Nanobody design against an archaeal RelE/ParE family toxin

The target was an archaeal type II toxin-antitoxin system toxin of the RelE/ParE family.

Target sequence: MNKPCEVQFVNEKVQKTYEELEEKPLKDQLEKALGDIEENPFCGIQIPKRLIPKDYIKKHGISNVWKYNLPGAWRLIYSIRGGEAIIITIILDWMDHKTYEKKFKY

Starting nanobody, numbered sequentially along the chain: QVQLVESGGGLVRPGGSLRLSCAASGSSISLDSLGWYRQAPGKQRELVARIGAFGGLHYADSVKGRFTISRDNAKNAVYLQMNSLKPEDTAVYYCNADEPYPGGESYWGQGTQVTVSS

Co-folded model of the target and the binder:
Amino acid sequence: MNKPCEVQFVNEKVQKTYEELEEKPLKDQLEKALGDIEENPFCGIQIPKRLIPKDYIKKHGISNVWKYNLPGAWRLIYSIRGGEAIIITIILDWMDHKTYEKKFKY
Amino acid sequence: QVQLVESGGGLVRPGGSLRLSCAASGSSISLDSLGWYRQAPGKQRELVARIGAFGGLHYADSVKGRFTISRDNAKNAVYLQMNSLKPEDTAVYYCNADEPYPGGESYWGQGTQVTVSS
Repeated sequence: MNKPCEVQFVNEKVQKTYEELEEKPLKDQLEKALGDIEENPFCGIQIPKRLIPKDYIKKHGISNVWKYNLPGAWRLIYSIRGGEAIIITIILDWMDHKTYEKKFKY
Repeated sequence: QVQLVESGGGLVRPGGSLRLSCAASGSSISLDSLGWYRQAPGKQRELVARIGAFGGLHYADSVKGRFTISRDNAKNAVYLQMNSLKPEDTAVYYCNADEPYPGGESYWGQGTQVTVSS
């Protein structure tokens, strides 16, 4: 990846939720995932647009959604916003398998 | 609110080294995107280096291989190691911290002078 990449959180609430997360296995897993994503935003899997709830896209003002698989069938959900000088990866949420399948129904 | 204070500037001969420090107070910058910018007289401020919260790095082409940005979240600080300095590196160097979400605040220090001259 020639373009620099930086991670942002979709809003201050998600940032604070991450900061205040005390569960060590999950926190460490997220930290590794965020580092991997900041190094290469395309390391996850793009979720097909037909599987993404329309309201979810509209709520966050985004055009794409990606997932990074975490241990224990958890998912880190993010979006990629490109620019001329820098790629911004926007962290949307993280969730367990049950919640993920409910939100991104097949 | 974050206050940023740069230090470590000075006068150095070509080929020399300096280490700039930027200390933050008021709030943690551990999740902020951090950077160093510079501005020479009569020129626009330009990016020198940036470091993301999770280790992402970016350098201007003119400083690659000579400058190293780093952060120490425990000390609430960001650093710039400048090696093999050239006269064209002469500028006021500014520390920057950007809150890690859209619409977040951007904080700037008041700058530290670096002069590379015989």

All structures and binding outcomes described here came from computational prediction, and none was measured.

Candidate 1 was L31F+P100A. In CDR1, L31 had rested against target Y18 and E19, while P100 in CDR3 had touched target F9 and Q15 and hydrogen-bonded to F9, backbone to backbone. Predicted binding was greatly reduced relative to the starting design, which remained the current lead. The variant could not be placed reliably on the target, so neither the cause nor the responsible substitution was clear.

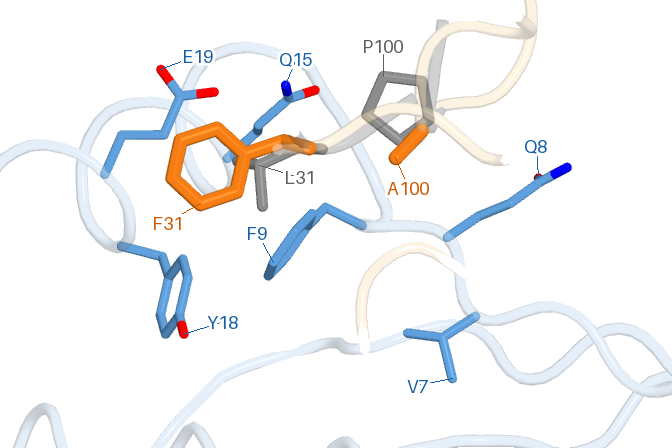
L31F and P100A near target F9, Q15, Y18 and E19, with old side chains in gray, new ones in orange and target residues in blue. Each close-up shows one of several predicted models, with close polar atoms joined by dashes; a bond that most other predictions lack is treated as absent in the text.

Candidate 2 was R50N+G56L, both in CDR2. R50 had formed a salt bridge with target E6, and the backbone of G56 had hydrogen-bonded to target E38. The pair was computed to be strongly unfavorable and was dropped. No dependable binding pose emerged. Removing the positive charge opposite E6 or adding hydrophobic bulk beside E38 could each have contributed.

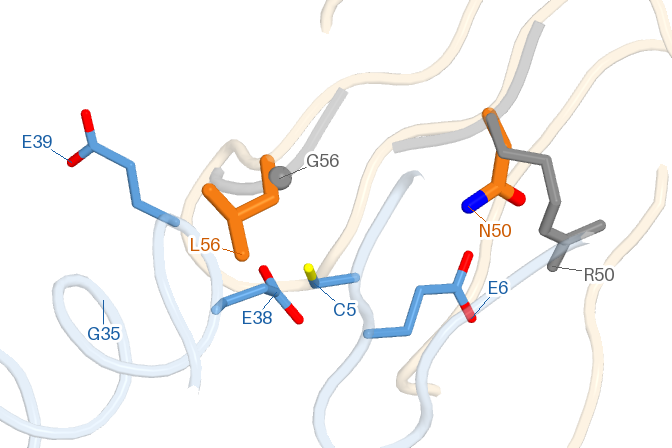
R50N and G56L, laid onto the earlier design's pose, near target C5, E6, E38 and E39.

Candidate 3 was P102T in CDR3, where the proline had only grazed target Q8, F9 and V10. It was predicted to bind better and became the current lead. T102 hydrogen-bonded to Q8, lay against V10 and made a backbone hydrogen bond with F9. Unlike proline, threonine has a backbone NH, which probably helped the loop pair with this target strand. Elsewhere, binder L47 gained contact with target P4, and the backbone of binder A53 bonded to target E38.

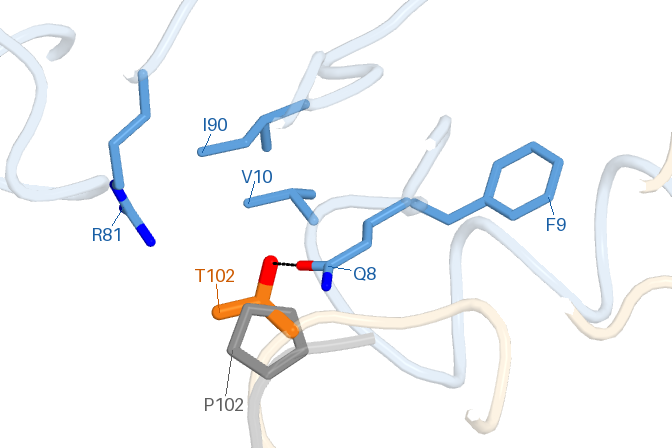
P102T beside target Q8, F9 and V10.

Candidate 4 combined G56N+T102I. G56 had bonded to target E38 through its backbone alone, and T102 had engaged target Q8, F9 and V10. The result was a predicted gain, and both substitutions were carried forward. N56 kept the bond to E38 and added one to the backbone of target C5. I102 gave up the hydrogen bond to Q8 but retained the F9 pairing and nestled against target Q8, V10 and I90. The new polar link and the broader hydrophobic contact were both plausible contributors.

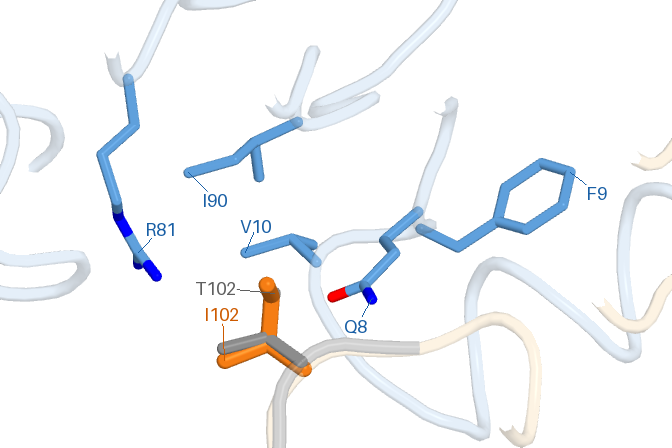
T102I among target Q8, F9, V10 and I90.

Candidate 5 was D32F+H58Y. D32 in CDR1 had made no consistent contact with the target, and H58 in CDR2 had lain against target K3 and P4. Predicted binding was improved, making this the current lead. Y58 extended the contact to target N2, while F32 still had no stable partner. The larger ring may have covered the target's N-terminal loop better, though removing a negative charge at binder position 32 could also have helped near this acidic surface.

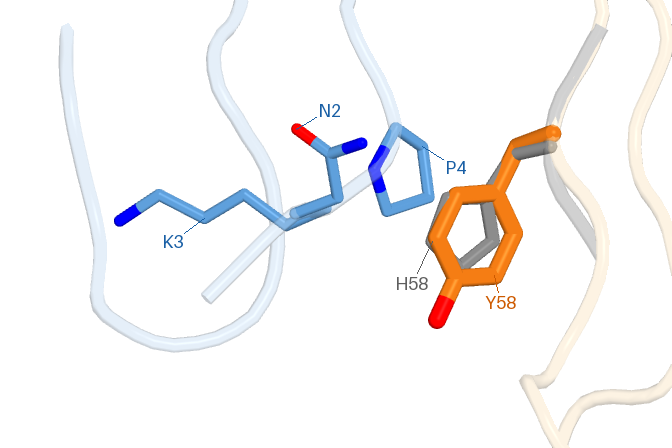
H58Y next to target N2, K3 and P4.

Candidate 6 was Y101F in CDR3, where the tyrosine had touched target F9, N11 and E12. Predicted binding was essentially unchanged, and the current lead was retained. F101 met the same residues, suggesting that the ring supplied the contact and the hydroxyl added little.

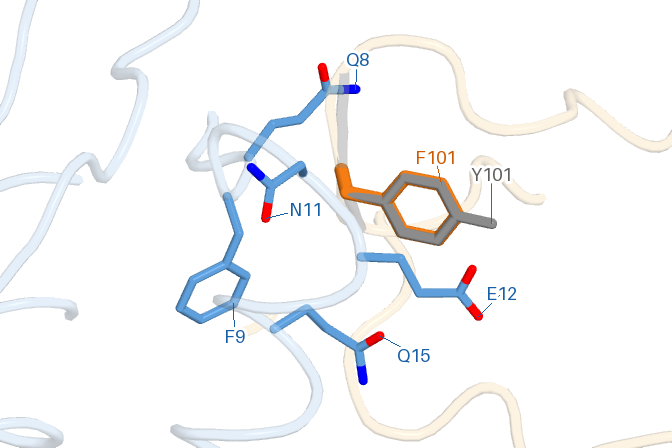
Y101F near target F9, N11 and E12.

Candidate 7 was N56Y. The asparagine had hydrogen-bonded to the backbones of target C5 and E38 and touched E38 and E39. The substitution was predicted to diminish binding and was not kept. Y56 contacted target P4, C5, E38 and E39, but only the bond from its own backbone survived. Binder S33 lost its hydrogen bond to target E6, and binder L47 and R50 lost contact with P4. The ring probably crowded a site better suited to a small amide.

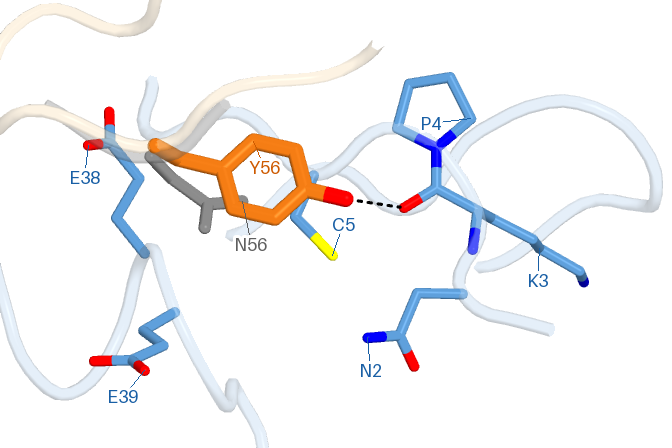
N56Y among target P4, C5, E38 and E39.

Candidate 8 was A53M in CDR2, where the alanine had offered a backbone hydrogen bond to target E38. It was computed to be about neutral and was set aside. M53 kept that bond and reached target V7 and F9, but binder F54 lost contact with target V7 and Y18. The methionine seemed to trade against its neighbor's packing for no net benefit.

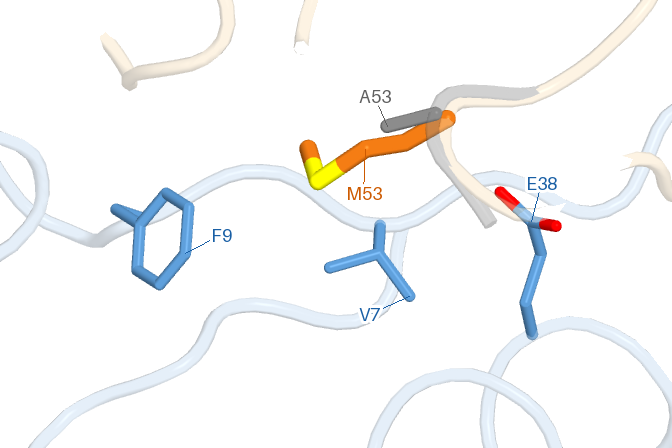
A53M near target V7, F9 and E38.

Candidate 9 was Y58M, replacing the ring that had spanned target N2, K3 and P4. It was predicted to bind worse, so Y58 stayed. M58 touched only P4, and binder L47 and R50 no longer reached that proline. A flat aromatic side chain apparently supported this end of the interface better than a flexible aliphatic one.

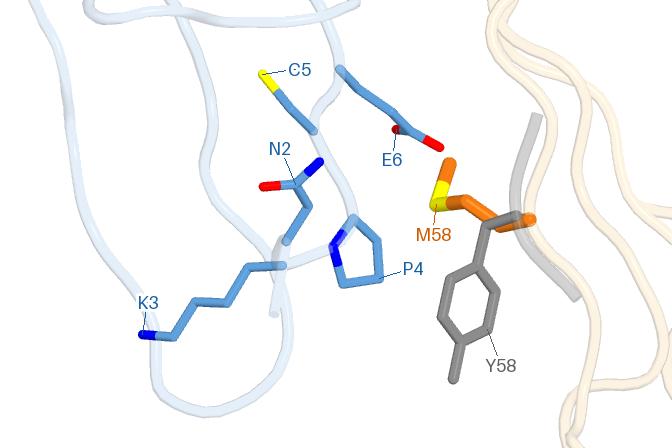
Y58M beside target N2, K3 and P4.

Candidate 10 paired Y58L+Y101M. Y58 had covered target N2 through P4, and Y101 had met target F9, N11 and E12. A large predicted loss followed, and neither substitution was kept. L58 retained only P4, M101 lost F9, and binder R50 packed less closely with target P4 and E6. Removing a ring from each of these sites may have compounded the cost, although their shares were not separated.

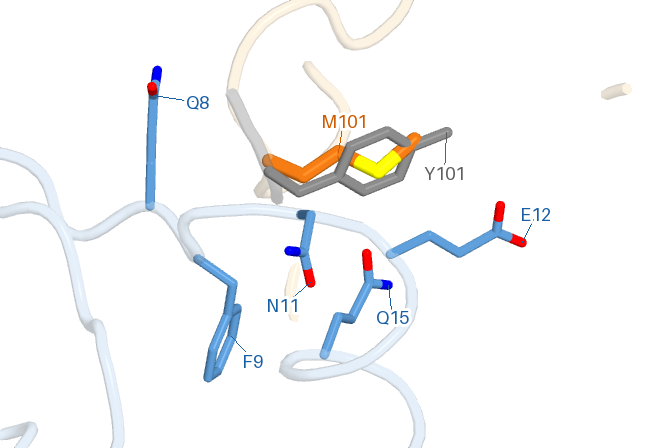
Y101M near target F9, N11 and E12.

Candidate 11 was F54V in CDR2. The phenylalanine had sat among target V7, Y18, E31, L34, G35 and E38, between a strand and the helices. The change was computed to be strongly unfavorable and was discarded. V54 kept L34, G35 and the contacts with E38, but fell short of V7, Y18 and E31. The short, beta-branched side chain probably filled this largely hydrophobic site poorly.

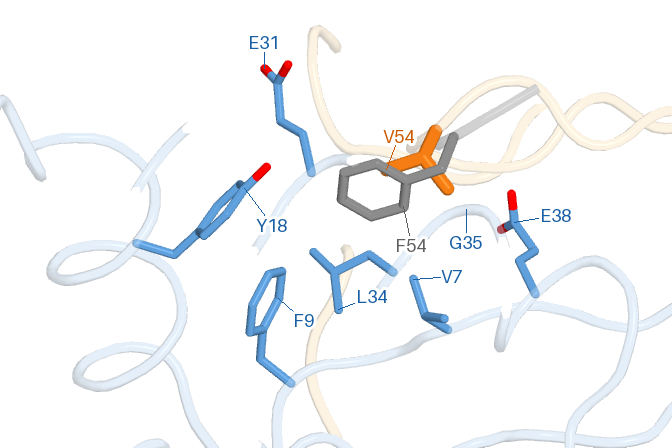
F54V among target V7, Y18, E31, L34, G35 and E38.

Candidate 12 was L31P+A53G. L31 had leaned on target Y18 and E19, and the A53 backbone had bonded to target E38. Predicted binding stayed about level, leaving the current lead in place. P31 merely brushed target Q15 and E19, G53 preserved the backbone bond, and binder F54 picked up target F9. Either the original side chains mattered little, or that new contact offset their loss.

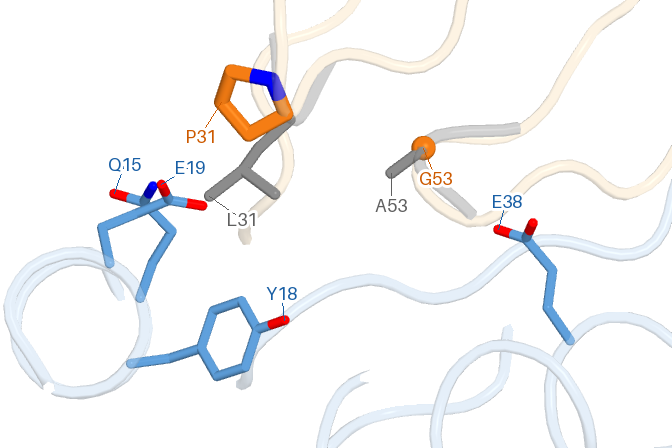
L31P and A53G with target Q15, Y18, E19 and E38.

Candidate 13 was F54R+Y58L. F54 had occupied the site around target V7, Y18 and L34, and Y58 had covered target N2 through P4. This variant was predicted to bind much worse and was dropped. R54 formed a salt bridge with target E38 and touched L34, but abandoned the rest of the site, while L58 again reached only P4. The new charge pair apparently could not offset the packing lost at the two positions.

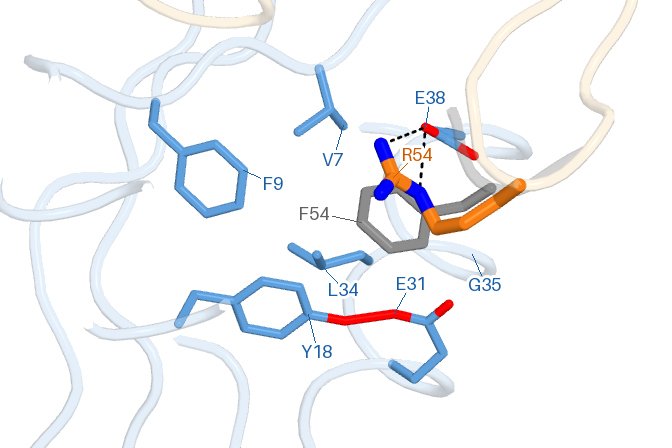
F54R near target V7, Y18, L34 and E38.

Candidate 14 was F54L+P100S. F54 had reached from target V7 and Y18 across to E38, while P100 had touched target Q15 and bonded to the F9 backbone. Predicted binding was roughly unchanged, and the pair was not adopted. S100 kept the backbone bond but lost Q15. L54 touched target L34, G35 and E38, just as valine had, so the contacts did not explain the milder outcome. Leucine may have filled the space better, or S100 may have compensated.

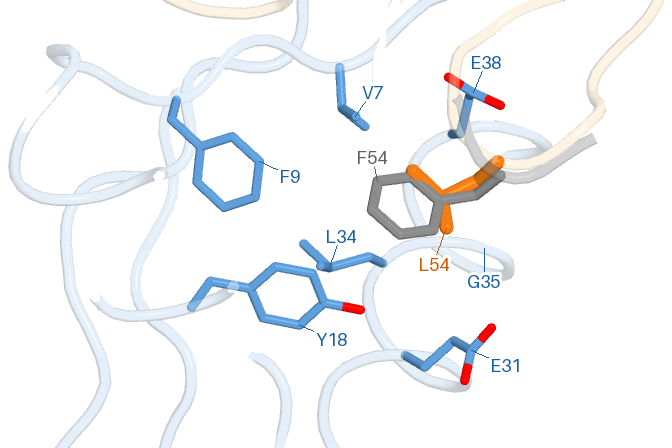
F54L among target V7, Y18, L34, G35 and E38.

Candidate 15 was S33P+N56I. S33 in CDR1 had hydrogen-bonded to target E6, and N56 to the backbones of target C5 and E38. The combination was predicted to diminish binding sharply and was not carried forward. P33 only rested against E6, and I56 stayed beside E38 and E39 without the amide's bonds. Binder L47 and R50 also lost target P4. The loss of polar side chains probably mattered, but the effect could not be assigned to either one.

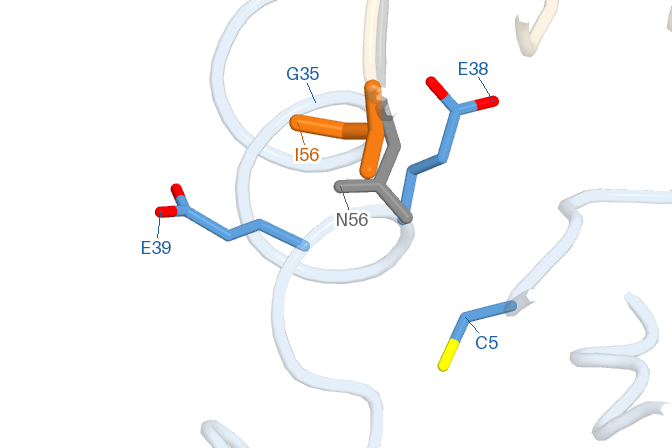
N56I near target C5, E38 and E39.

Candidate 16 was R50Y. The arginine had touched target P4 and formed the salt bridge with target E6. Predicted binding was greatly reduced, so R50 was retained. Y50 kept P4 and hydrogen-bonded to the backbone of target C5, but binder N56 lost its own bond there and the salt bridge disappeared. This single substitution suggested that a positive charge opposite E6 was important.

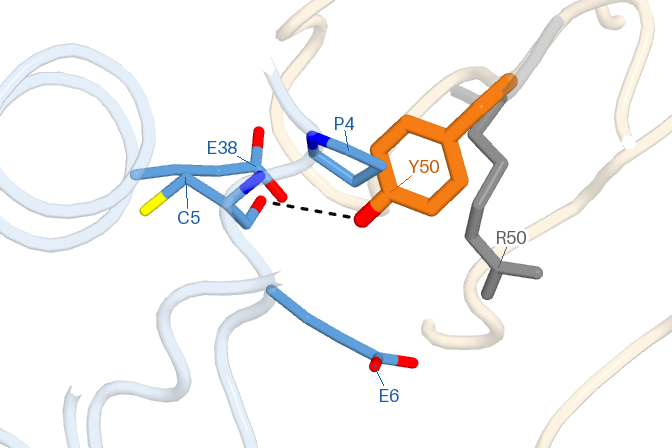
R50Y beside target P4, C5 and E6.

Candidate 17 was N56L+P100T. N56 had linked the backbones of target C5 and E38, and P100 had contacted target F9 and Q15. The outcome was a large predicted loss, and the current lead stood. L56 lacked the side-chain hydrogen bonds, T100 kept the F9 bond but not Q15, and binder R50 packed less closely with target P4 and E6. The result fitted the other bulky replacements at position 56, though T100 may have contributed.

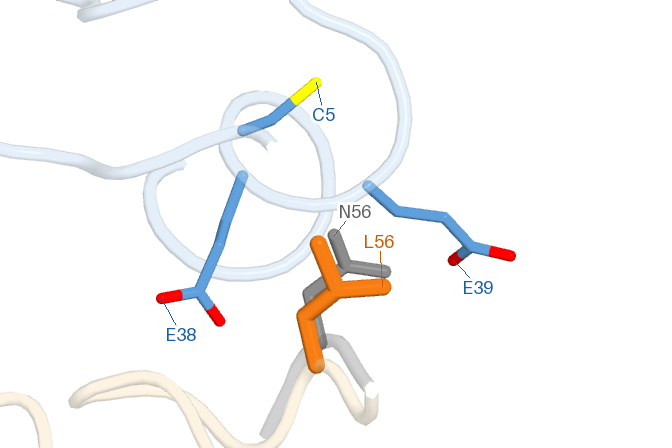
N56L near target C5, E38 and E39.

Candidate 18 was F54R+E99A. F54 had filled the site around target V7, Y18 and L34, whereas E99 in CDR3 had made only glancing contact with target Q8. The pair was computed to be strongly unfavorable and was discarded. R54 formed a salt bridge with target E31 this time but again missed V7 and Y18, and A99 remained peripheral. Arginine in the hydrophobic site was the likelier cause, although it was never tested alone.

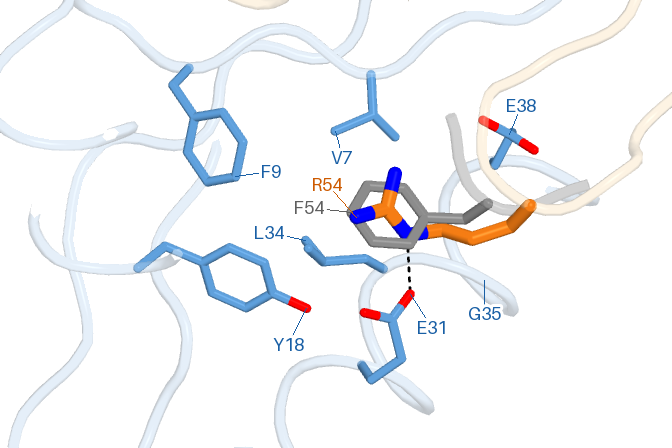
F54R among target V7, Y18, E31, L34 and E38.

The best design overall was candidate 5, which carried D32F+G56N+H58Y+P102I relative to the start. It had a confidently modelled interface and was predicted to bind much better than the starting nanobody.

Final sequence: QVQLVESGGGLVRPGGSLRLSCAASGSSISLFSLGWYRQAPGKQRELVARIGAFGNLYYADSVKGRFTISRDNAKNAVYLQMNSLKPEDTAVYYCNADEPYIGGESYWGQGTQVTVSS

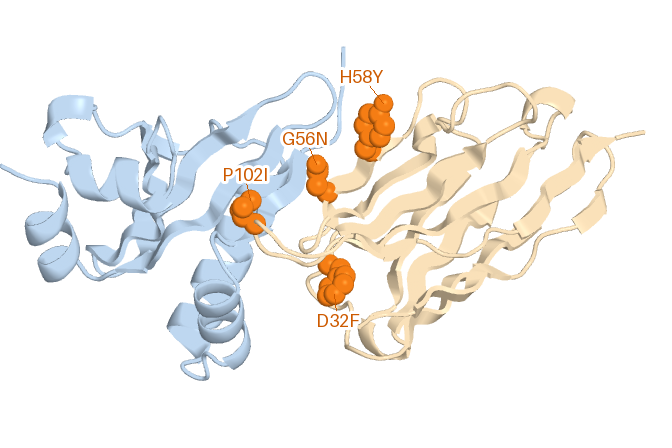
The final complex, with the target in pale blue, the binder in pale orange and side chains that differ from the start as orange spheres.

Against this target, the predictions favored an interface carried mainly by CDR2. Its key residues were arginine at binder position 50 opposite target E6, a sizeable hydrophobic side chain at 54 facing target L34, a small amide at 56 linking the target C5 and E38 backbones, and tyrosine at 58 over target N2 through P4. Phenylalanine served at 54, with leucine tolerated alongside P100S. The backbone of binder residues 53 to 56 also bonded to target E38, and binder S33 added a hydrogen bond to target E6.

In CDR3, the predictions favored backbone pairing with target F9 through binder positions 100 and 102. Position 102 was better served by a residue with a backbone NH, and the isoleucine retained there also reached target V10 and I90. Either tyrosine or phenylalanine suited position 101. Binder positions 31 and 53 tolerated some changes without benefit, and the contribution of F32 remained unresolved.

The changes to avoid, according to the predictions, were loss of the charge at 50, valine or arginine at 54, bulky hydrophobic or aromatic residues at 56, and aliphatic residues at 58, though several of these were seen only in combination. Contact between target P4 and binder L47 and R50 vanished in many of the candidates predicted to bind worse, so it appeared worth preserving.